The target is a YlxR domain-containing protein from Actinomycetes.

Target sequence: MESTARPTTSSSGTSRRTPVRTCVGCRRRDEQSALLRVVAVRGPADTDRWTVVPDERRRAHGRGAWVHPDPECVRIAIARRAFGRALRLTQAGPVDTTAVQERFEQQT

Starting antibody Fv, with heavy (H:) and light (L:) chains each numbered sequentially and target residues left unprefixed: VH: EVQLVESGGGLVQPGGSLRLSCAASGFTISDYEMHWVRQAPGKGLEWVGWILPKPGFTNYADSVKGRFTISADTSKNTAYLQMNSLRAEDTAVYYCARVPEVNKYSGEELDYFDYWGQGTLVTVSS VL: DIQMTQSPSSLSASVGDRVTITCRASQDIDDYLAWYQQKPGKAPKLLIYSASSLQSGVPSRFSGSGSGTDFTLTISSLQPEDFATYYCQQEESVPFTFGQGTKVEIK

Modelled complex:
Amino acid sequence: MESTARPTTSSSGTSRRTPVRTCVGCRRRDEQSALLRVVAVRGPADTDRWTVVPDERRRAHGRGAWVHPDPECVRIAIARRAFGRALRLTQAGPVDTTAVQERFEQQT
Amino acid sequence: EVQLVESGGGLVQPGGSLRLSCAASGFTISDYEMHWVRQAPGKGLEWVGWILPKPGFTNYADSVKGRFTISADTSKNTAYLQMNSLRAEDTAVYYCARVPEVNKYSGEELDYFDYWGQGTLVTVSS
Amino acid sequence: DIQMTQSPSSLSASVGDRVTITCRASQDIDDYLAWYQQKPGKAPKLLIYSASSLQSGVPSRFSGSGSGTDFTLTISSLQPEDFATYYCQQEESVPFTFGQGTKVEIK
Repeated sequence: MESTARPTTSSSGTSRRTPVRTCVGCRRRDEQSALLRVVAVRGPADTDRWTVVPDERRRAHGRGAWVHPDPECVRIAIARRAFGRALRLTQAGPVDTTAVQERFEQQT
Repeated sequence: EVQLVESGGGLVQPGGSLRLSCAASGFTISDYEMHWVRQAPGKGLEWVGWILPKPGFTNYADSVKGRFTISADTSKNTAYLQMNSLRAEDTAVYYCARVPEVNKYSGEELDYFDYWGQGTLVTVSS
Repeated sequence: DIQMTQSPSSLSASVGDRVTITCRASQDIDDYLAWYQQKPGKAPKLLIYSASSLQSGVPSRFSGSGSGTDFTLTISSLQPEDFATYYCQQEESVPFTFGQGTKVEIK
């Protein structure tokens, strides 16, 4: 007895439309749920510097970049300087990726 | 002065193997993405795969995955494409190409394939 | 995979003509797009990277525009050496894919 005129706002309920993003490290596409979103911020003490930070809850506004939560993909992205490119960081200042690196310093 | 020279092409039977070389001069390959791109006679361009020689990461097109292997020998400044289980549809001119190293302070633009070799022909035929 | 579709597949033009070639991506590729020129028997040569940036040494009559899914290569005044095949390529994600090419022929 659903209101027969009721919208089928149920968006399939199966998540089959999960957004797909590209890992900036390995450059393979994957479901958004398998990727870590990162964003760039400027620190209050260093206005010439961009800091790339994890956005674990995906709540930060603005442009994001995506990387597999995997040390290899993070290392590749840093070696390729892919975060700056993907986040459109056009200033000549350094791009600090420490926060993303530290996220994966969990085990030995 | 940047130069890439492919070699190792030739005629091979279906199911055979061949190893292509891409010798680089004017730059050191260890920090550059090195790509292989092929072009069947009279056809367009098809990306084959890439390697970042340090740390050795590779990716491949699905059409060649499991059959082709890209490697690099940084001491010889050379990238390689090992092709196994060759098929007629692998017949093509094979190019190697470079993506230059990004300025590490700015994160500015990556140039796309800024230098290409002249190619080496692989013919897979009975 | 991201499919790249070029239009037209071929065109005939005269020296001095303005030529426009379009490239459409099946998915958003931001500005991760390059344009290459290839002459018979030669390797491709980079013309435009990042959708609109002119590679060093490429004449200023070449220009690129677009972002997202729709991109354009323009030759403002065609020269004899510009008769060639032109390819677009996305480098947003693997596999990196090319358009099928646009052959520019002398009229």

Every structure and binding outcome here comes from computation, and none has been measured.

What does L:Tyr32→Phe do in CDR-L1?

Prediction: It underperforms the starting design, our first parent, in silico. The tyrosine rests against Arg85, but with phenylalanine the complex cannot be placed reliably. Only a hydroxyl is removed, so that polar group may matter beside the arginine, though the contacts don't show how.

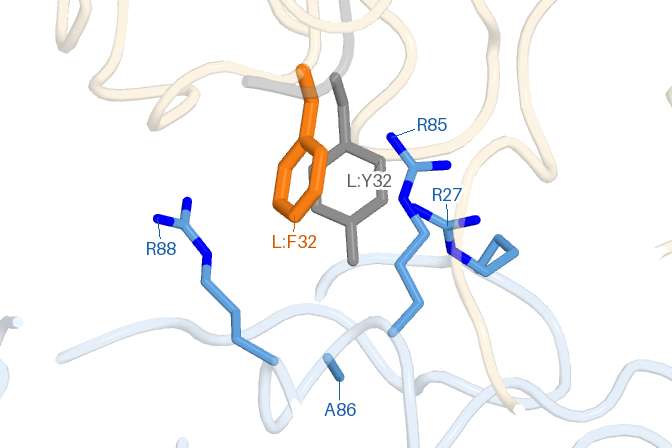
L:Tyr32→Phe near Arg85 and Arg88, with the old side chain gray, the new one orange and target residues blue. Throughout, dashed lines are the polar contacts of just the one model drawn; the text counts only contacts that most of the models share.

How about H:Phe57→Trp in CDR-H2 with L:Val94→Tyr in CDR-L3?

Prediction: In silico, the pair underperforms badly. H:Phe57 lies against Cys26 and Ile76, while L:Val94 nestles by Arg27 and Arg28 and forms a backbone hydrogen bond with Arg27. The variant has no dependable binding mode. Either larger ring could be crowding its site.

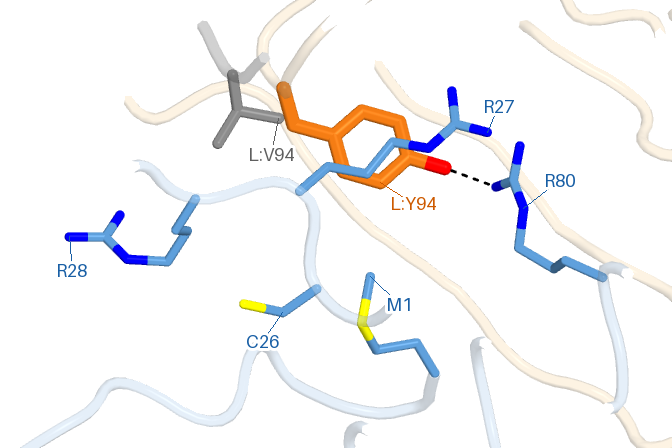
L:Val94→Tyr with Cys26, Arg27 and Arg28.

What happens with H:Asn103→Met in CDR-H3 and L:Ser50→Trp in CDR-L2?

Prediction: The parent outperforms this variant in silico. H:Asn103 only grazes Arg81, whereas L:Ser50 hydrogen-bonds to Arg85. Swapping that small hydroxyl for a bulky ring is a plausible cost, but the new placement is uncertain and the edits can't be separated.

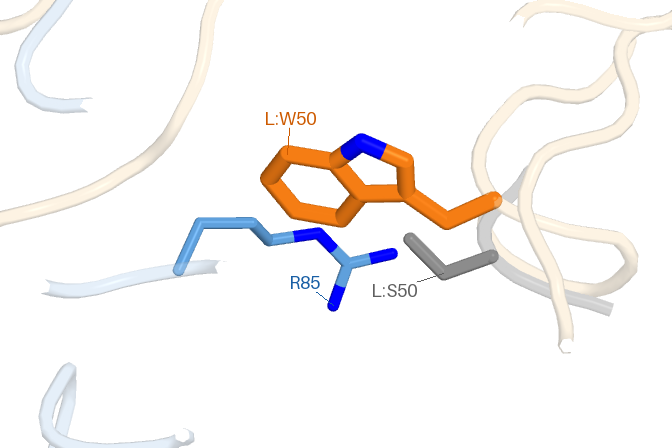
L:Ser50→Trp beside Arg85.

Next, what of H:Phe57→Tyr with H:Leu110→Ala in CDR-H3?

Prediction: The combination underperforms in silico. One edit adds a hydroxyl to the ring beside Cys26 and Ile76, and the other trims a leucine that skims Arg80 and Arg85. No trustworthy complex emerges to explain the drop.

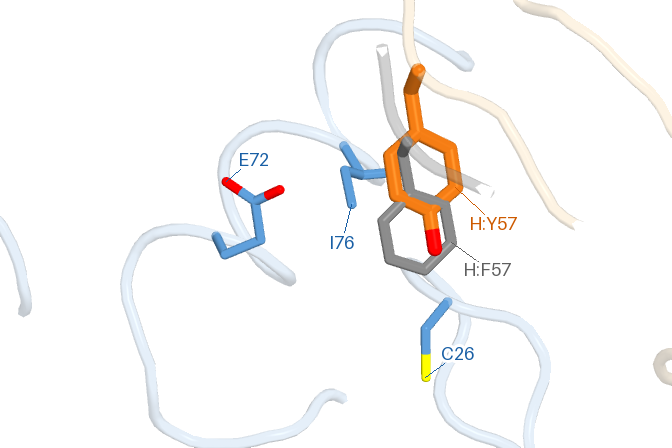
H:Phe57→Tyr with Cys26, Glu72 and Ile76.

What does H:Glu33→Ser in CDR-H1 do alone?

Prediction: It underperforms by a wide margin in silico. The glutamate leans on Arg80 and forms a salt bridge with it, and the serine variant finds no convincing fit. Serine is short and neutral, so it probably lacks both the reach and the charge for this job.

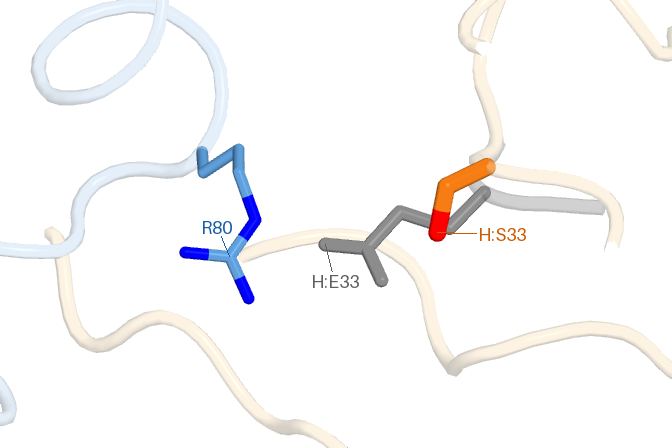
H:Glu33→Ser by Arg80, with the variant overlaid on the parent's pose.

How does H:Leu52→Ala in CDR-H2 fare with L:Ser50→Gln?

Prediction: This variant heavily underperforms in silico. H:Leu52 brushes Ala79 and Arg80, and alanine offers less nonpolar surface. Glutamine can hydrogen-bond, but its length may not suit serine's link to Arg85. With the binding mode unresolved, either edit could be responsible.

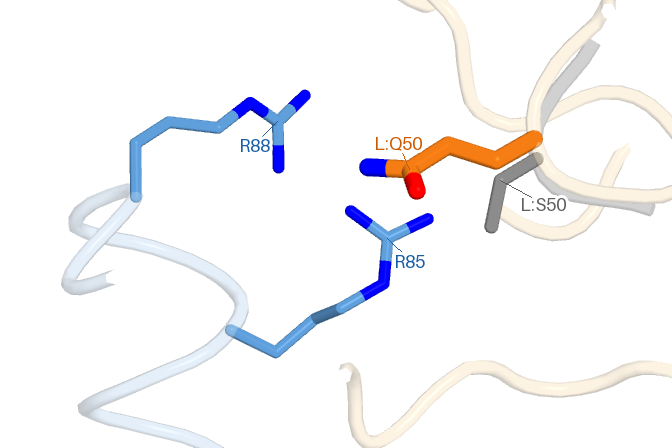
L:Ser50→Gln near Arg85 and Arg88, overlaid on the parent's pose.

And L:Asp30→Glu in CDR-L1 with L:Glu92→Phe in CDR-L3?

Prediction: In silico, they underperform the parent severely. L:Asp30 makes salt bridges to Arg63 and Arg88. L:Glu92 pairs with Arg29 and hydrogen-bonds to Thr22 and, through its own backbone, to Arg27. The variant's position is uncertain. Removing the acid at L:92 looks the harsher change, although lengthening L:Asp30 could also upset its pairings.

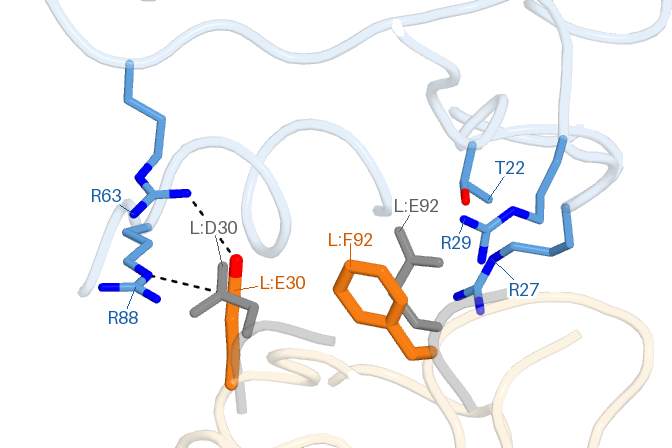
L:Asp30→Glu and L:Glu92→Phe among Thr22, Arg27, Arg29, Arg63 and Arg88.

What comes of H:Pro55→Leu in CDR-H2 with H:Gly107→Tyr in CDR-H3?

Prediction: The pair outperforms in silico and becomes the new parent. Proline hardly reached Arg75, but leucine settles against Arg75, Ile76 and Ala79 on a target helix. Glycine only skirted Arg81 and Gly84, whereas tyrosine covers Gly84, Leu89 and Thr90.

Elsewhere, H:Phe57 picks up Glu72, while the L:Ser50 hydrogen bond to Arg85 goes, as does the packing of H:Glu33 against Arg80 and L:Glu92 against Thr22. Burying more nonpolar surface probably outweighs those losses, though neither edit can claim the gain alone.

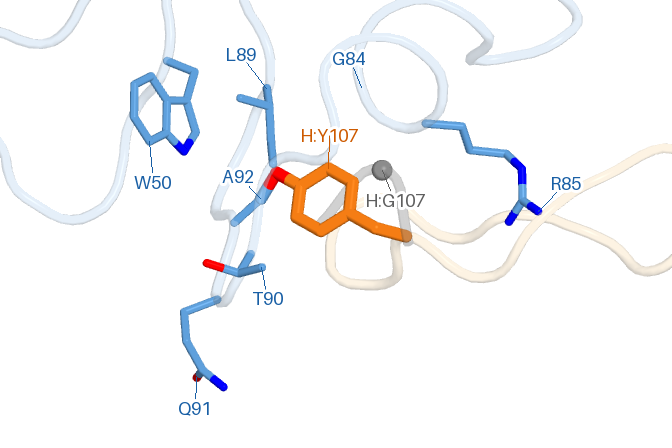
H:Gly107→Tyr with Gly84, Leu89, Thr90 and Gln91, the old binder overlaid on the new pose.

What about H:Leu52→Phe with H:Val102→Arg in CDR-H3?

Prediction: The variant roughly ties in silico, and the parent stays. At H:52, contact moves from Ile76 to Ala79. Arginine at H:102 preserves valine's backbone hydrogen bond and packing with Arg81, but replaces its packing against Arg85 with a nearby like charge. The changes may be individually neutral or may cancel.

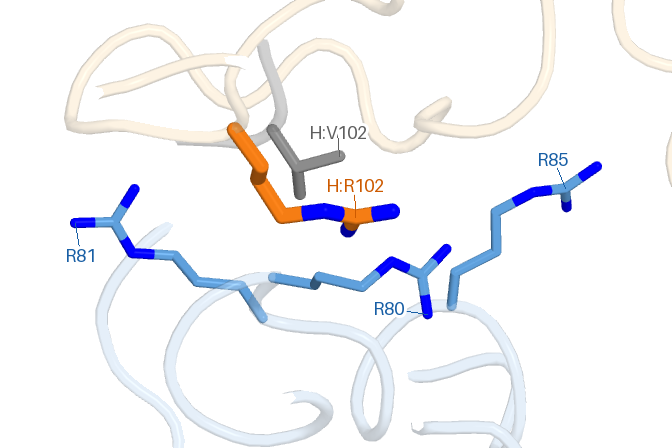
H:Val102→Arg amid Arg80, Arg81 and Arg85.

Where do H:Glu33→Ser and H:Tyr107→Gly lead?

Prediction: Together they underperform in silico. In this parent H:Glu33 forms salt bridges with Arg27 and Arg80, while serine scarcely reaches Arg80. Glycine gives up the tyrosine's cover of Gly84, Leu89 and Thr90. New links from L:Glu91 to Arg85 and from the L:Glu92 backbone to Arg27 apparently don't compensate. Since the serine was costly alone earlier, this round cannot establish the tyrosine's worth.

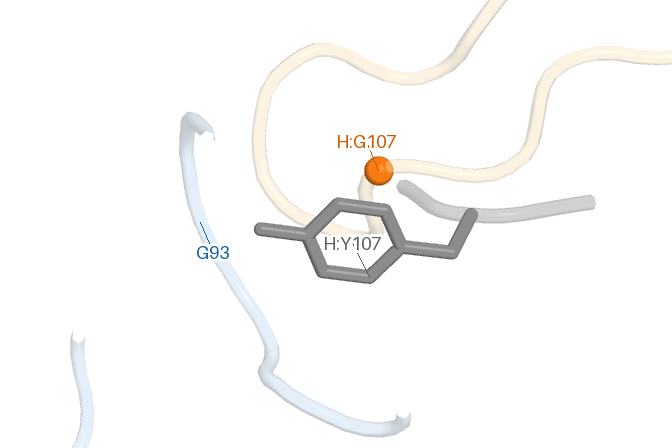
H:Tyr107→Gly with Gly93, the old binder overlaid on the new pose.

What follows from H:Leu52→Asp with H:Glu109→Asp in CDR-H3?

Prediction: The result is a steep underperformance in silico. H:Leu52 sat against Ile76, but aspartate holds no stable contact. H:Glu109 made salt bridges to Arg85 and Arg88, and the shorter acid only just reaches Arg85. Packing between H:Trp50 and Arg80, and between L:Phe96 and Arg27, also disappears. Even on an arginine-rich surface, an acid seems to need the right place and length.

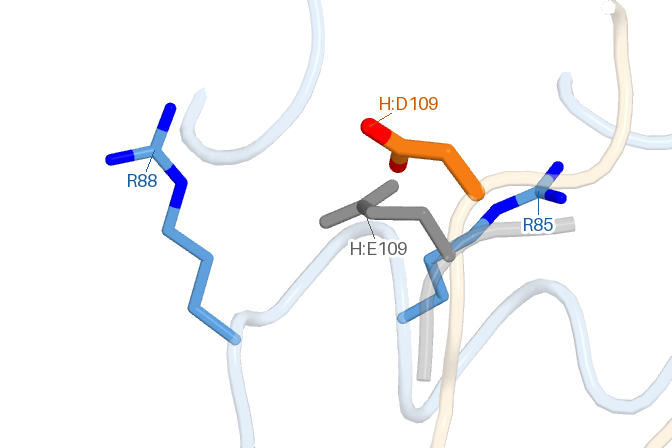
H:Glu109→Asp with Arg85 and Arg88.

How does H:Glu33→Trp do alongside L:Asp28→Trp in CDR-L1?

Prediction: This design underperforms in silico. Tryptophan at H:33 lies against Arg27, Ile76 and Arg80 but forfeits the salt bridges, and H:Trp50 loses Arg80. L:28 stays at the fringe of Arg29 either way. New contacts from H:Tyr107 to Arg85, H:Glu109 to Ala82 and L:Glu92 to Arg27 seem not to repay the lost charge pairing.

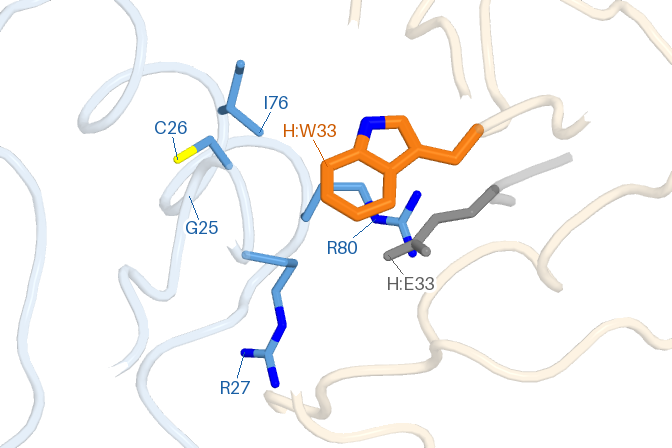
H:Glu33→Trp with Arg27, Ile76 and Arg80.

What does H:Phe57→Ser do by itself?

Prediction: It outperforms in silico and takes over as parent. Phenylalanine touched Cys26, Glu72 and Ile76, and serine keeps only Ile76. However, H:Trp50 trades Arg80 for Cys26 and Ile76, while H:Val102 gains Arg80. The smaller residue may let its neighbors seat better. That would fit the earlier setbacks with tryptophan and tyrosine here, though both came with other edits.

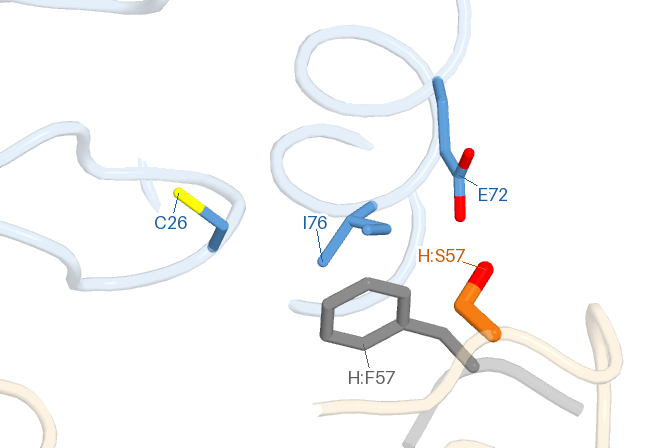
H:Phe57→Ser with Cys26, Glu72 and Ile76.

What happens when H:Glu33→Trp is the only edit?

Prediction: It underperforms sharply in silico. The ring touches Arg27 and Arg80 but cannot balance their charge. H:Trp50 loses Arg27 and H:Leu110 loses Arg85, while new contacts join H:Leu52 to Arg80, L:Asp31 to Arg88 and L:Glu92 to Arg27. With both a small and a large neutral residue faring poorly at H:33, charge is the likeliest requirement.

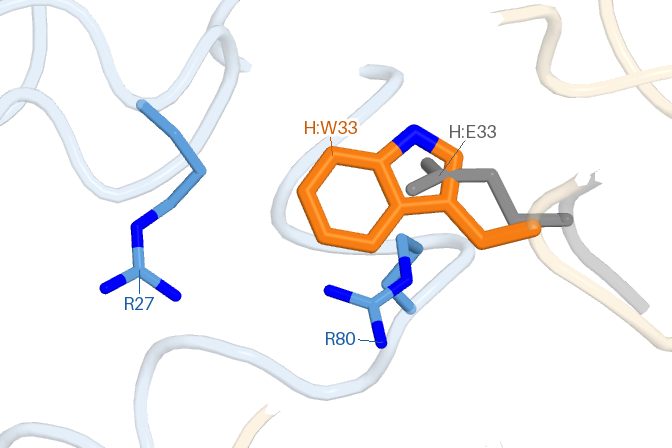
H:Glu33→Trp beside Arg27 and Arg80.

The best design overall carries H:Pro55→Leu, H:Phe57→Ser and H:Gly107→Tyr. It far outperforms the start in silico, with moderate confidence in its predicted interface.

Final sequence: VH: EVQLVESGGGLVQPGGSLRLSCAASGFTISDYEMHWVRQAPGKGLEWVGWILPKLGSTNYADSVKGRFTISADTSKNTAYLQMNSLRAEDTAVYYCARVPEVNKYSYEELDYFDYWGQGTLVTVSS VL: DIQMTQSPSSLSASVGDRVTITCRASQDIDDYLAWYQQKPGKAPKLLIYSASSLQSGVPSRFSGSGSGTDFTLTISSLQPEDFATYYCQQEESVPFTFGQGTKVEIK

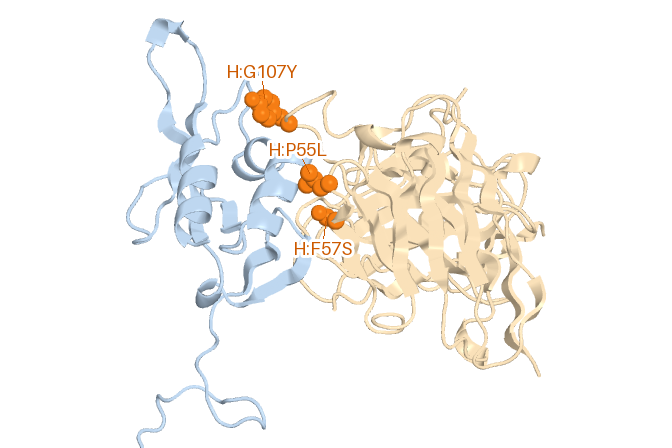
The final complex, with the target pale blue, the binder pale orange and side chains that differ from the start as orange spheres.

So what does this target want? The predictions favor well-placed acids facing its arginines. The clearest case is H:Glu33, which pairs with Arg27 and Arg80, as does H:Asp111. L:Asp30 meets Arg88 and L:Glu92 meets Arg29, while L:Val94 and L:Phe96 fit against Arg27.

They also favor nonpolar side chains around Ile76, supplied by H:Trp50, H:Leu52 and H:Leu55, with a small residue at H:57. At H:107, tyrosine offers a ring for Gly84, Leu89, Thr90 and Val95, plus hydrogen bonds to the backbone of Gln91 and Gly93.

The predictions argue against neutralizing H:Glu33, keeping a bulky ring at H:57 and, in the starting design, removing the L:Tyr32 hydroxyl. More tentatively, because the evidence comes from paired edits, they discourage an acid at H:52, a shorter one at H:109, and larger residues at L:50, L:92 or L:94.